Biochemist: The target is the mutator MutT protein from Negativicutes: MEFWDIYDSEKRVTGRKMLRNDWHMKPGDYHLTVLALIRDAAGRILITQRKADKEWAPLKWEIPGGGVRAGETSEQAVLREVAEETGLRFAPEQGRCIHTYRSDSPAEQNNYFVDIYEFRGDFTKEDVKIQEDEVESFRLATPQEVRALGEADDFLHYKRLAHVLPEEEA

The starting minibinder is: SLEDFTDDSEDGQRYKRRLLRAVEFGVPRLRALGRSGEVSREDAREILAELFSEEDLDELNATEQFEDDLMRYVEEELAQ

A model of the two together, with the target as the first chain:
Amino acid sequence: MEFWDIYDSEKRVTGRKMLRNDWHMKPGDYHLTVLALIRDAAGRILITQRKADKEWAPLKWEIPGGGVRAGETSEQAVLREVAEETGLRFAPEQGRCIHTYRSDSPAEQNNYFVDIYEFRGDFTKEDVKIQEDEVESFRLATPQEVRALGEADDFLHYKRLAHVLPEEEA
Amino acid sequence: SLEDFTDDSEDGQRYKRRLLRAVEFGVPRLRALGRSGEVSREDAREILAELFSEEDLDELNATEQFEDDLMRYVEEELAQ
Repeated sequence: MEFWDIYDSEKRVTGRKMLRNDWHMKPGDYHLTVLALIRDAAGRILITQRKADKEWAPLKWEIPGGGVRAGETSEQAVLREVAEETGLRFAPEQGRCIHTYRSDSPAEQNNYFVDIYEFRGDFTKEDVKIQEDEVESFRLATPQEVRALGEADDFLHYKRLAHVLPEEEA
Repeated sequence: SLEDFTDDSEDGQRYKRRLLRAVEFGVPRLRALGRSGEVSREDAREILAELFSEEDLDELNATEQFEDDLMRYVEEELAQ
């Protein structure tokens, strides 16, 4: 069983926990999710495609991420999720939290923070180890290609991510 | 069916929960209006608009899929 720490509205750990995906949260209680904007030396972004047989958003694109487990820091969680989902192992100094946002949905009893990390590394497609039973494919995409996917409604969380996507480099 | 949902991701499970709520709300609403059959896209949009804010729906960036799935599942329940 996987547990998440509950945070307050100021993003402080409360000492209470919740079961993963068991949203029965009271107002003022939050869980924490991380996303990883992983960039290669050329500035391309590692994106993964959901399997065709998924009930929600089949074949749409996303960046790696997941829930912060109870007892993890945000940094520990994003390093774990990146290693698990992509096989890429970054030192903490190679990543930086570039944006945090909060989403409150009291009607769903689901409130959370999202920390978006940016990683830069000197890796190639051959270094990426995707779990083929969990993802359909992956790409190293330019920021413009990600924007095109997002504008076509093919990139998950695009409205939130659009604000932190890098500009195309000259 | 909704019981057969296998997507264990945070987003997938959140979507399942939203869809369950929308079906639970929409079926009695349409029955009270004397509806027993087809569910239009406009019906689905009205159900979603009563339950979810624009911000909630924007978070998942899949509104057309949500409408399609809602139409299907509510039609199935109305047929019972």

Structural biologist: Every structure and change in binding here is predicted, not measured.

Biochemist: Is predicted binding preserved with D11→E/Y15→L in the binder's first helix?

Structural biologist: No, it's predicted to fall sharply. Both original residues rest against target W56, and D11 also hydrogen-bonds to target H157. The mutant can't be placed reliably on the target, so either substitution could be responsible.

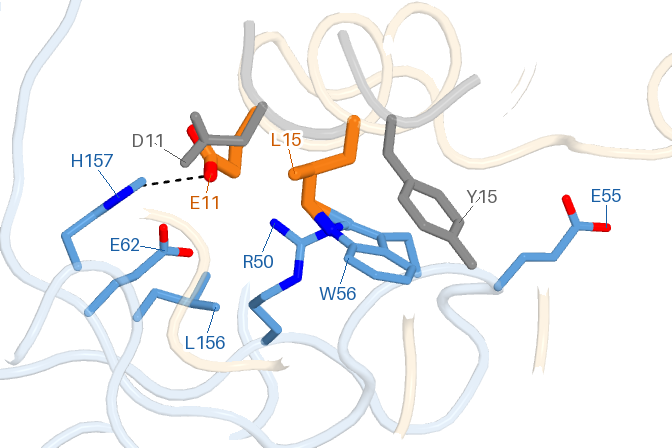
D11→E/Y15→L near target W56 and H157, with old side chains gray, new ones orange and target residues blue. Each close-up shows one of several predicted models, with close polar atoms joined by dashes; some don't hold up in repeat predictions, and the text doesn't count them.

Biochemist: Is Y15→I/L51→I predicted to bind more weakly or more strongly than the starting design?

Structural biologist: Much more weakly, the prediction says. Again no dependable complex emerges. Binder L51, in helix 2, only grazes target A107, so I suspect the loss of Y15's aromatic ring beside target W56, though that isn't isolated.

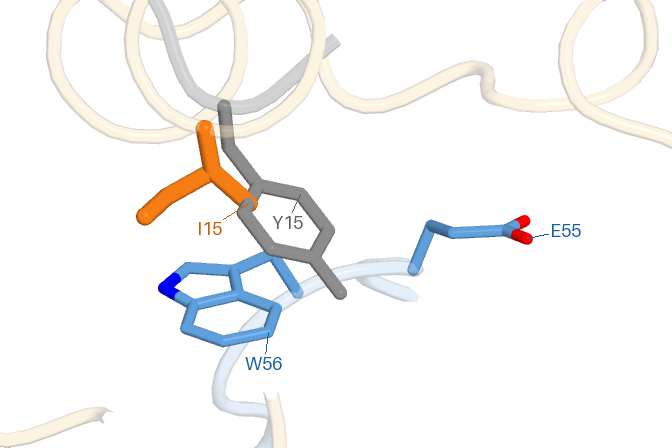
Y15→I with target E55 and W56.

Biochemist: What's the effect of R18→M in helix 1?

Structural biologist: Positive, by prediction. Methionine gives up arginine's salt bridge to target E108 but stays against that residue. Binder R21 now pairs with E108, R14 stops doing so, and binder E10 gains a hydrogen bond to the target's G67 backbone. A neutral side chain may ease crowding among the helix's arginines. This mutant becomes the incumbent.

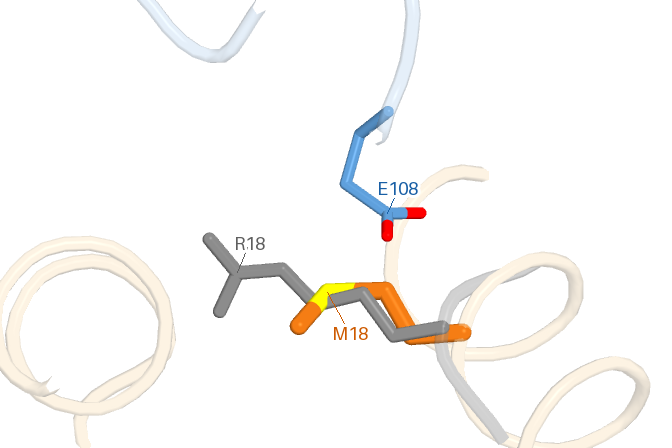
R18→M with target E108.

Biochemist: Is D69→Q, in helix 4, an improvement on the incumbent?

Structural biologist: No, it's predicted to be on par. Aspartate hardly reaches target E55, while the longer glutamine hydrogen-bonds to its backbone. Binder E10 loses its bond to target G67, perhaps offsetting that gain. We keep D69.

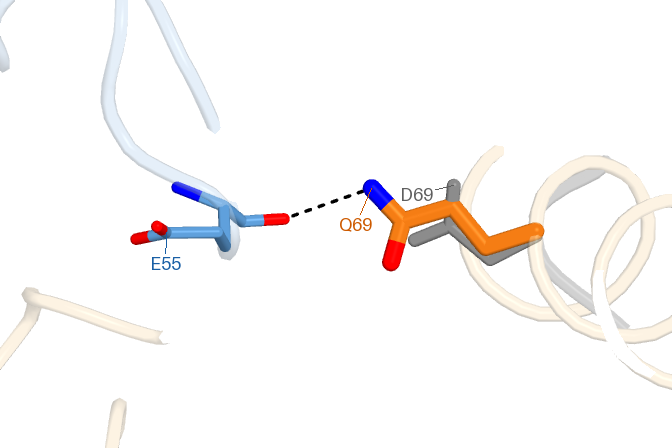
D69→Q with target E55.

Biochemist: Does modelled binding survive R17→H in helix 1?

Structural biologist: It's predicted to drop steeply. Arginine lies against target W23 and hydrogen-bonds to target Q109 and the backbones of W23 and E108. Histidine still touches W23 and bonds to E108, but loses the other bonds, and binder D11 lets go of target H157. Arginine's reach probably lets it tie those target segments together.

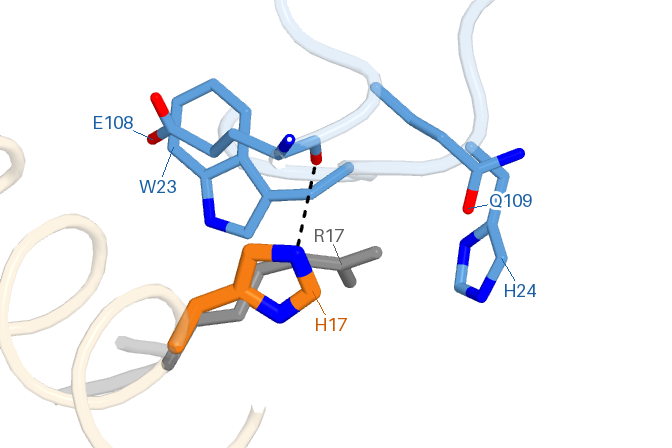
R17→H with target W23, E108 and Q109.

Biochemist: Would Q13→N/L60→A be expected to be weaker or stronger?

Structural biologist: Probably neither; roughly equal. In helix 1, the shorter asparagine keeps contact with target N21 but leaves target W23. In helix 3, alanine loses leucine's packing against target W56 but retains the backbone hydrogen bond. Those side-chain contacts look dispensable, and the incumbent stays.

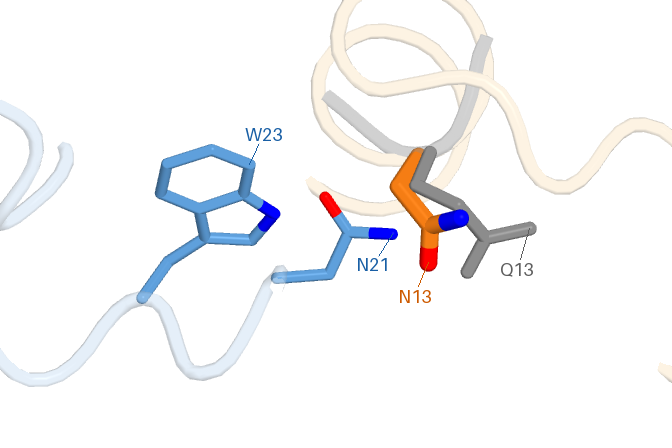
Q13→N with target N21 and W23.

Biochemist: What's the effect of D11→S alone?

Structural biologist: Strongly negative, in the prediction. Serine still touches target W56 but loses the hydrogen bond to target H157, and binder N61 loses its bonds to target D153 and H157. New contacts elsewhere don't compensate. The aspartate seems to anchor this region.

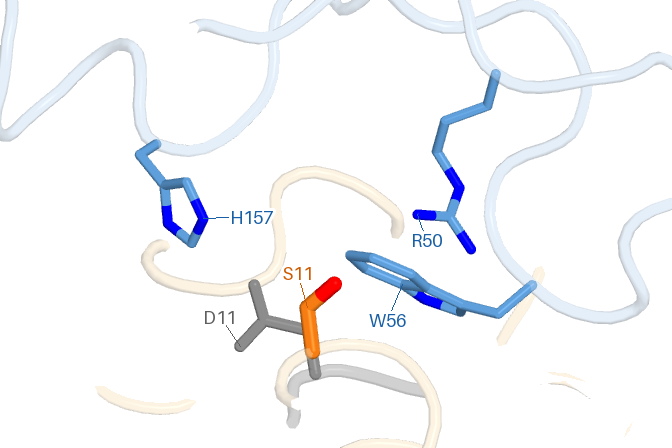
D11→S with target R50, W56 and H157.

Biochemist: Does E10→D/E59→R improve on the incumbent?

Structural biologist: No, it's a predicted step backward. In helix 1, E10 touches target W4 and hydrogen-bonds to T33 and the G67 backbone; the shorter aspartate turns to target R20 and N21. In helix 3, E59 bonds to target Y112 and pairs with target R160; arginine trades both for a bond to target S103. Putting a positive charge near R160 is a plausible cost.

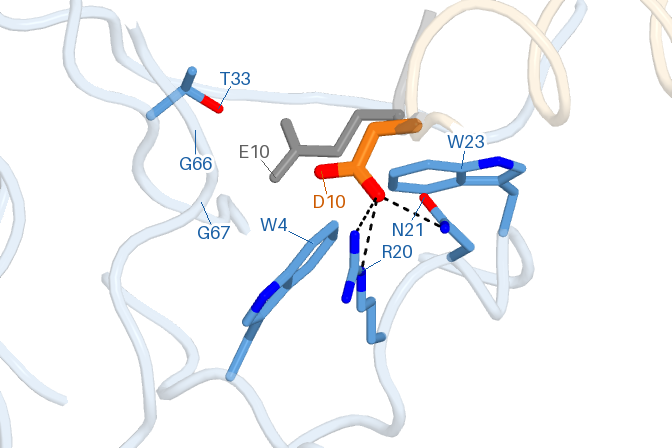
E10→D with target W4, R20, N21, T33 and G67.

Biochemist: Is computed binding preserved with F5→M/E10→D?

Structural biologist: Yes, essentially preserved in the model. Methionine in the binder's opening loop lies against target E55, as phenylalanine does. D10 again pairs with target R20 and bonds to N21, this time keeping target W4. Its tolerance here points toward E59→R as the previous mutant's problem. Neither substitution is kept.

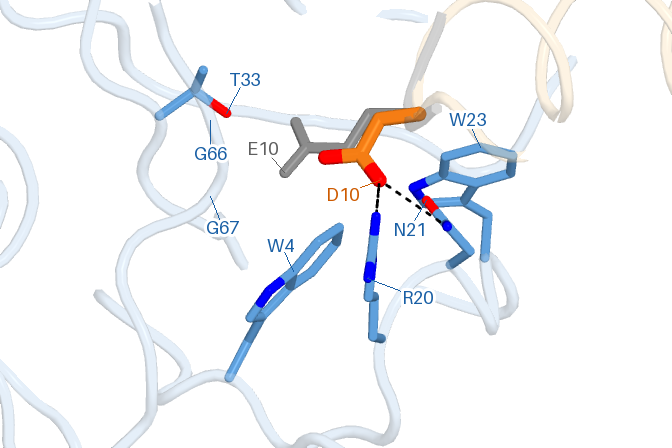
E10→D with target W4, R20, N21, T33 and G67.

Biochemist: Would D4→E/R21→A weaken or strengthen predicted binding?

Structural biologist: Probably neither. Either acid at loop position 4 only brushes target E55. Alanine in helix 1 gives up R21's bond to the target's A107 backbone and its salt bridge to target E108. Binder R14 resumes pairing with E108, which may cover the loss. The incumbent stands.

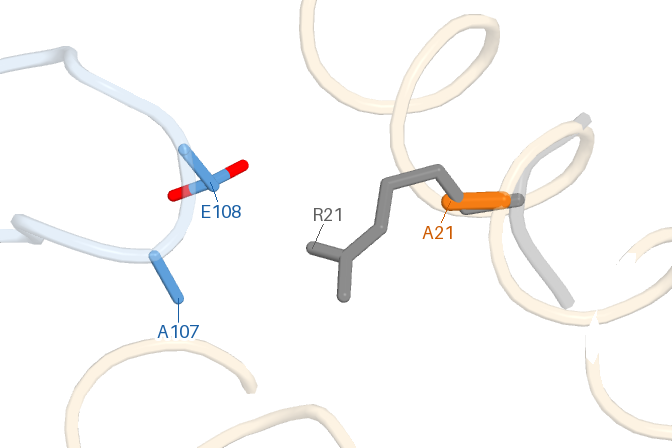
R21→A with target A107 and E108.

Biochemist: And the effect of D11→E/E55→R?

Structural biologist: Negative, as modelled. Glutamate keeps contact with target W56 but, like serine, misses target H157, suggesting that the charge needs aspartate's length. In helix 3, the binder's E55 forms a salt bridge with target R160, whereas arginine scarcely meets it and carries the same charge. Both substitutions could contribute.

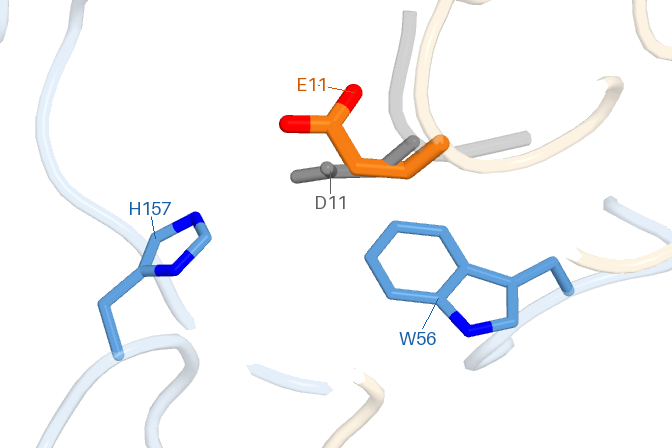
D11→E with target W56 and H157.

Biochemist: Is F5→Q/D56→N an improvement?

Structural biologist: No, it's predicted to be a setback. Glutamine still lies against target E55, but neighboring binder residues T6 and D7 lose hydrogen bonds to it. In helix 3, asparagine keeps D56's bond to target S105 and adds one to the target's D104 backbone. Since methionine is tolerated at 5, that loop may need a hydrophobic residue, but I can't separate the substitutions.

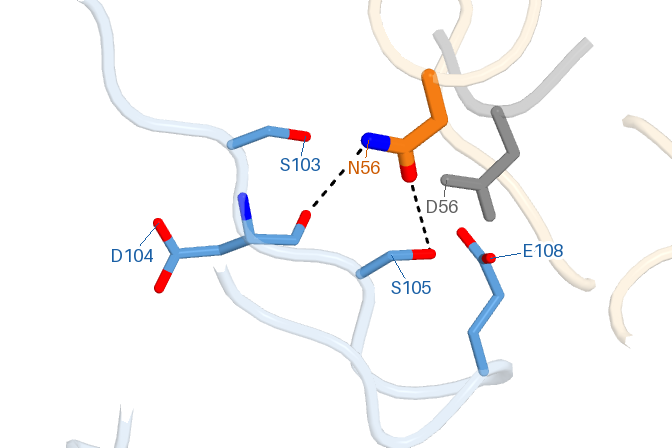
D56→N with target D104, S105 and E108.

Biochemist: Does modelled binding hold up with D58→N/N61→T?

Structural biologist: Yes, it's predicted to be about the same. At the binder's position 58, a hydrogen bond replaces the salt bridge to target K159. Threonine, in the loop after helix 3, keeps contact with target L156 and the H157 backbone but drops target D153. Smaller or neutral polar groups seem adequate here, though we keep the incumbent.

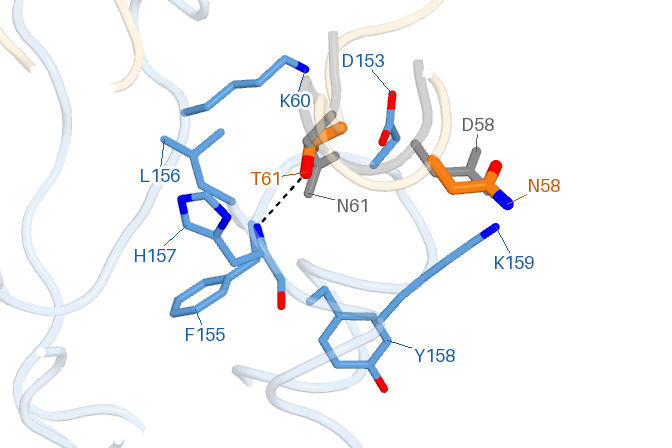
D58→N/N61→T with target D153, L156, H157 and K159.

Biochemist: Would T6→K/R29→K be predicted to be weaker or stronger?

Structural biologist: Stronger, most likely, and it becomes the incumbent. Lysine in the opening loop keeps the backbone hydrogen bond to target E55 but loses threonine's side-chain bond. Position 29, in helix 1, has no lasting target contact either way. A positive charge near target E55 might help, but no salt bridge appears, and the contacts don't explain the gain.

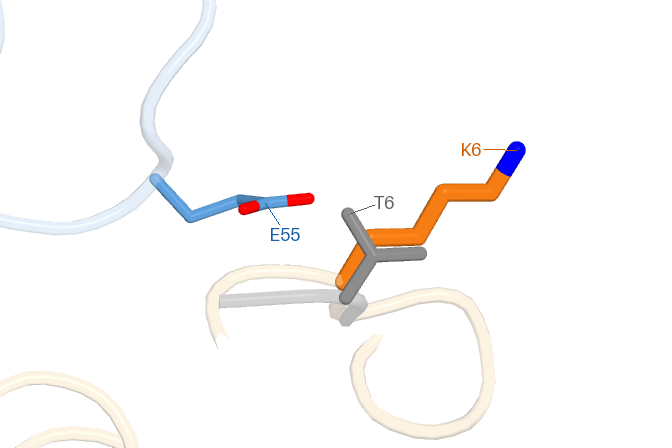
T6→K with target E55.

Biochemist: What's the effect of G12→M/D69→N?

Structural biologist: Strongly negative, by prediction, with no reliable bound arrangement. Binder G12 sits in helix 1, just touching target W56, where methionine may not fit. Position 69 only skims target E55 and tolerates glutamine, so I suspect the added bulk at 12.

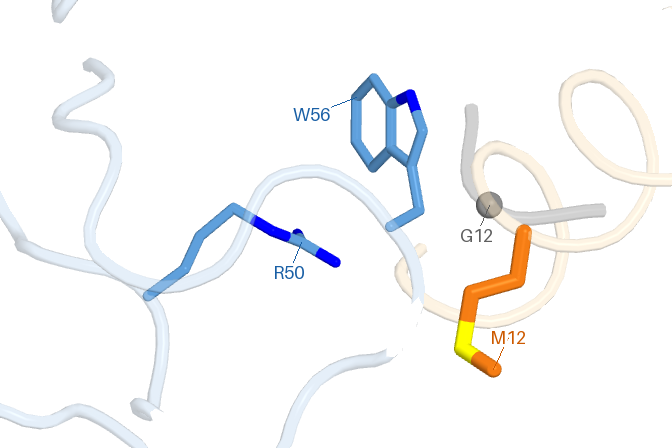
G12→M with target R50 and W56.

Biochemist: Is E46→R/F66→M an improvement on the incumbent?

Structural biologist: Yes, a predicted improvement, and both are kept. Neither position, in helices 2 and 4 respectively, holds a persistent target contact before or after, and binder E59 loses its bond to target Y112. The contacts don't account for this; altered charge or packing within the binder might.

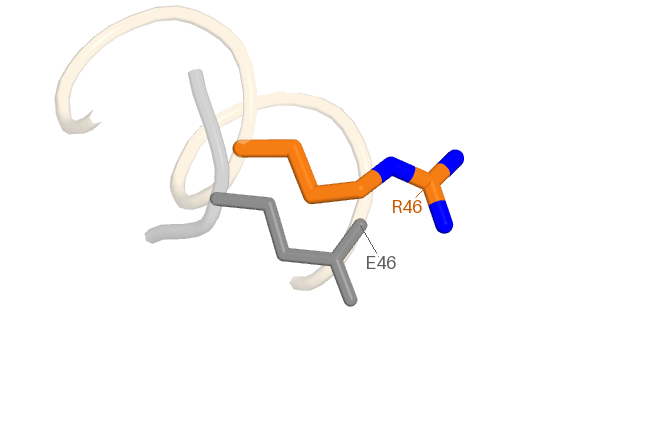
E46→R, with no target residue close enough to be drawn.

Biochemist: Which design is best overall?

Structural biologist: That last mutant, carrying T6→K/R18→M/R29→K/E46→R/F66→M, is predicted to bind far better than the starting design: SLEDFKDDSEDGQRYKRMLLRAVEFGVPKLRALGRSGEVSREDARRILAELFSEEDLDELNATEQMEDDLMRYVEEELAQ

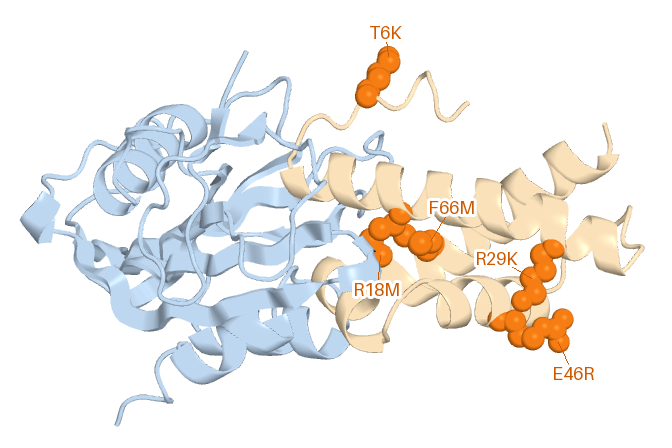
The final complex, with the target pale blue, the binder pale orange and side chains that differ from the start as orange spheres.

Biochemist: So what does this target want from a binder?

Structural biologist: The predictions favor an interface centered on helix 1: aspartate at 11 for target H157, arginine at 17 spanning target W23 and E108, and methionine rather than arginine at 18. Binder R14 pairs with target E108 in the final model.

Evidence from paired substitutions is less certain. It favors tyrosine at 15 and glycine at 12 beside target W56, acids at binder positions 55 and 59 facing target R160, and a hydrophobic residue at 5, in the loop that bonds to target E55. Binder positions 10, 13, 21, 58, 60 and 61 look more forgiving.

The predictions argue most clearly against serine at 11 and histidine at 17. More tentatively, they disfavor glutamate at 11, bulk at 12, aliphatic replacements at 15 and positive charges facing target R160.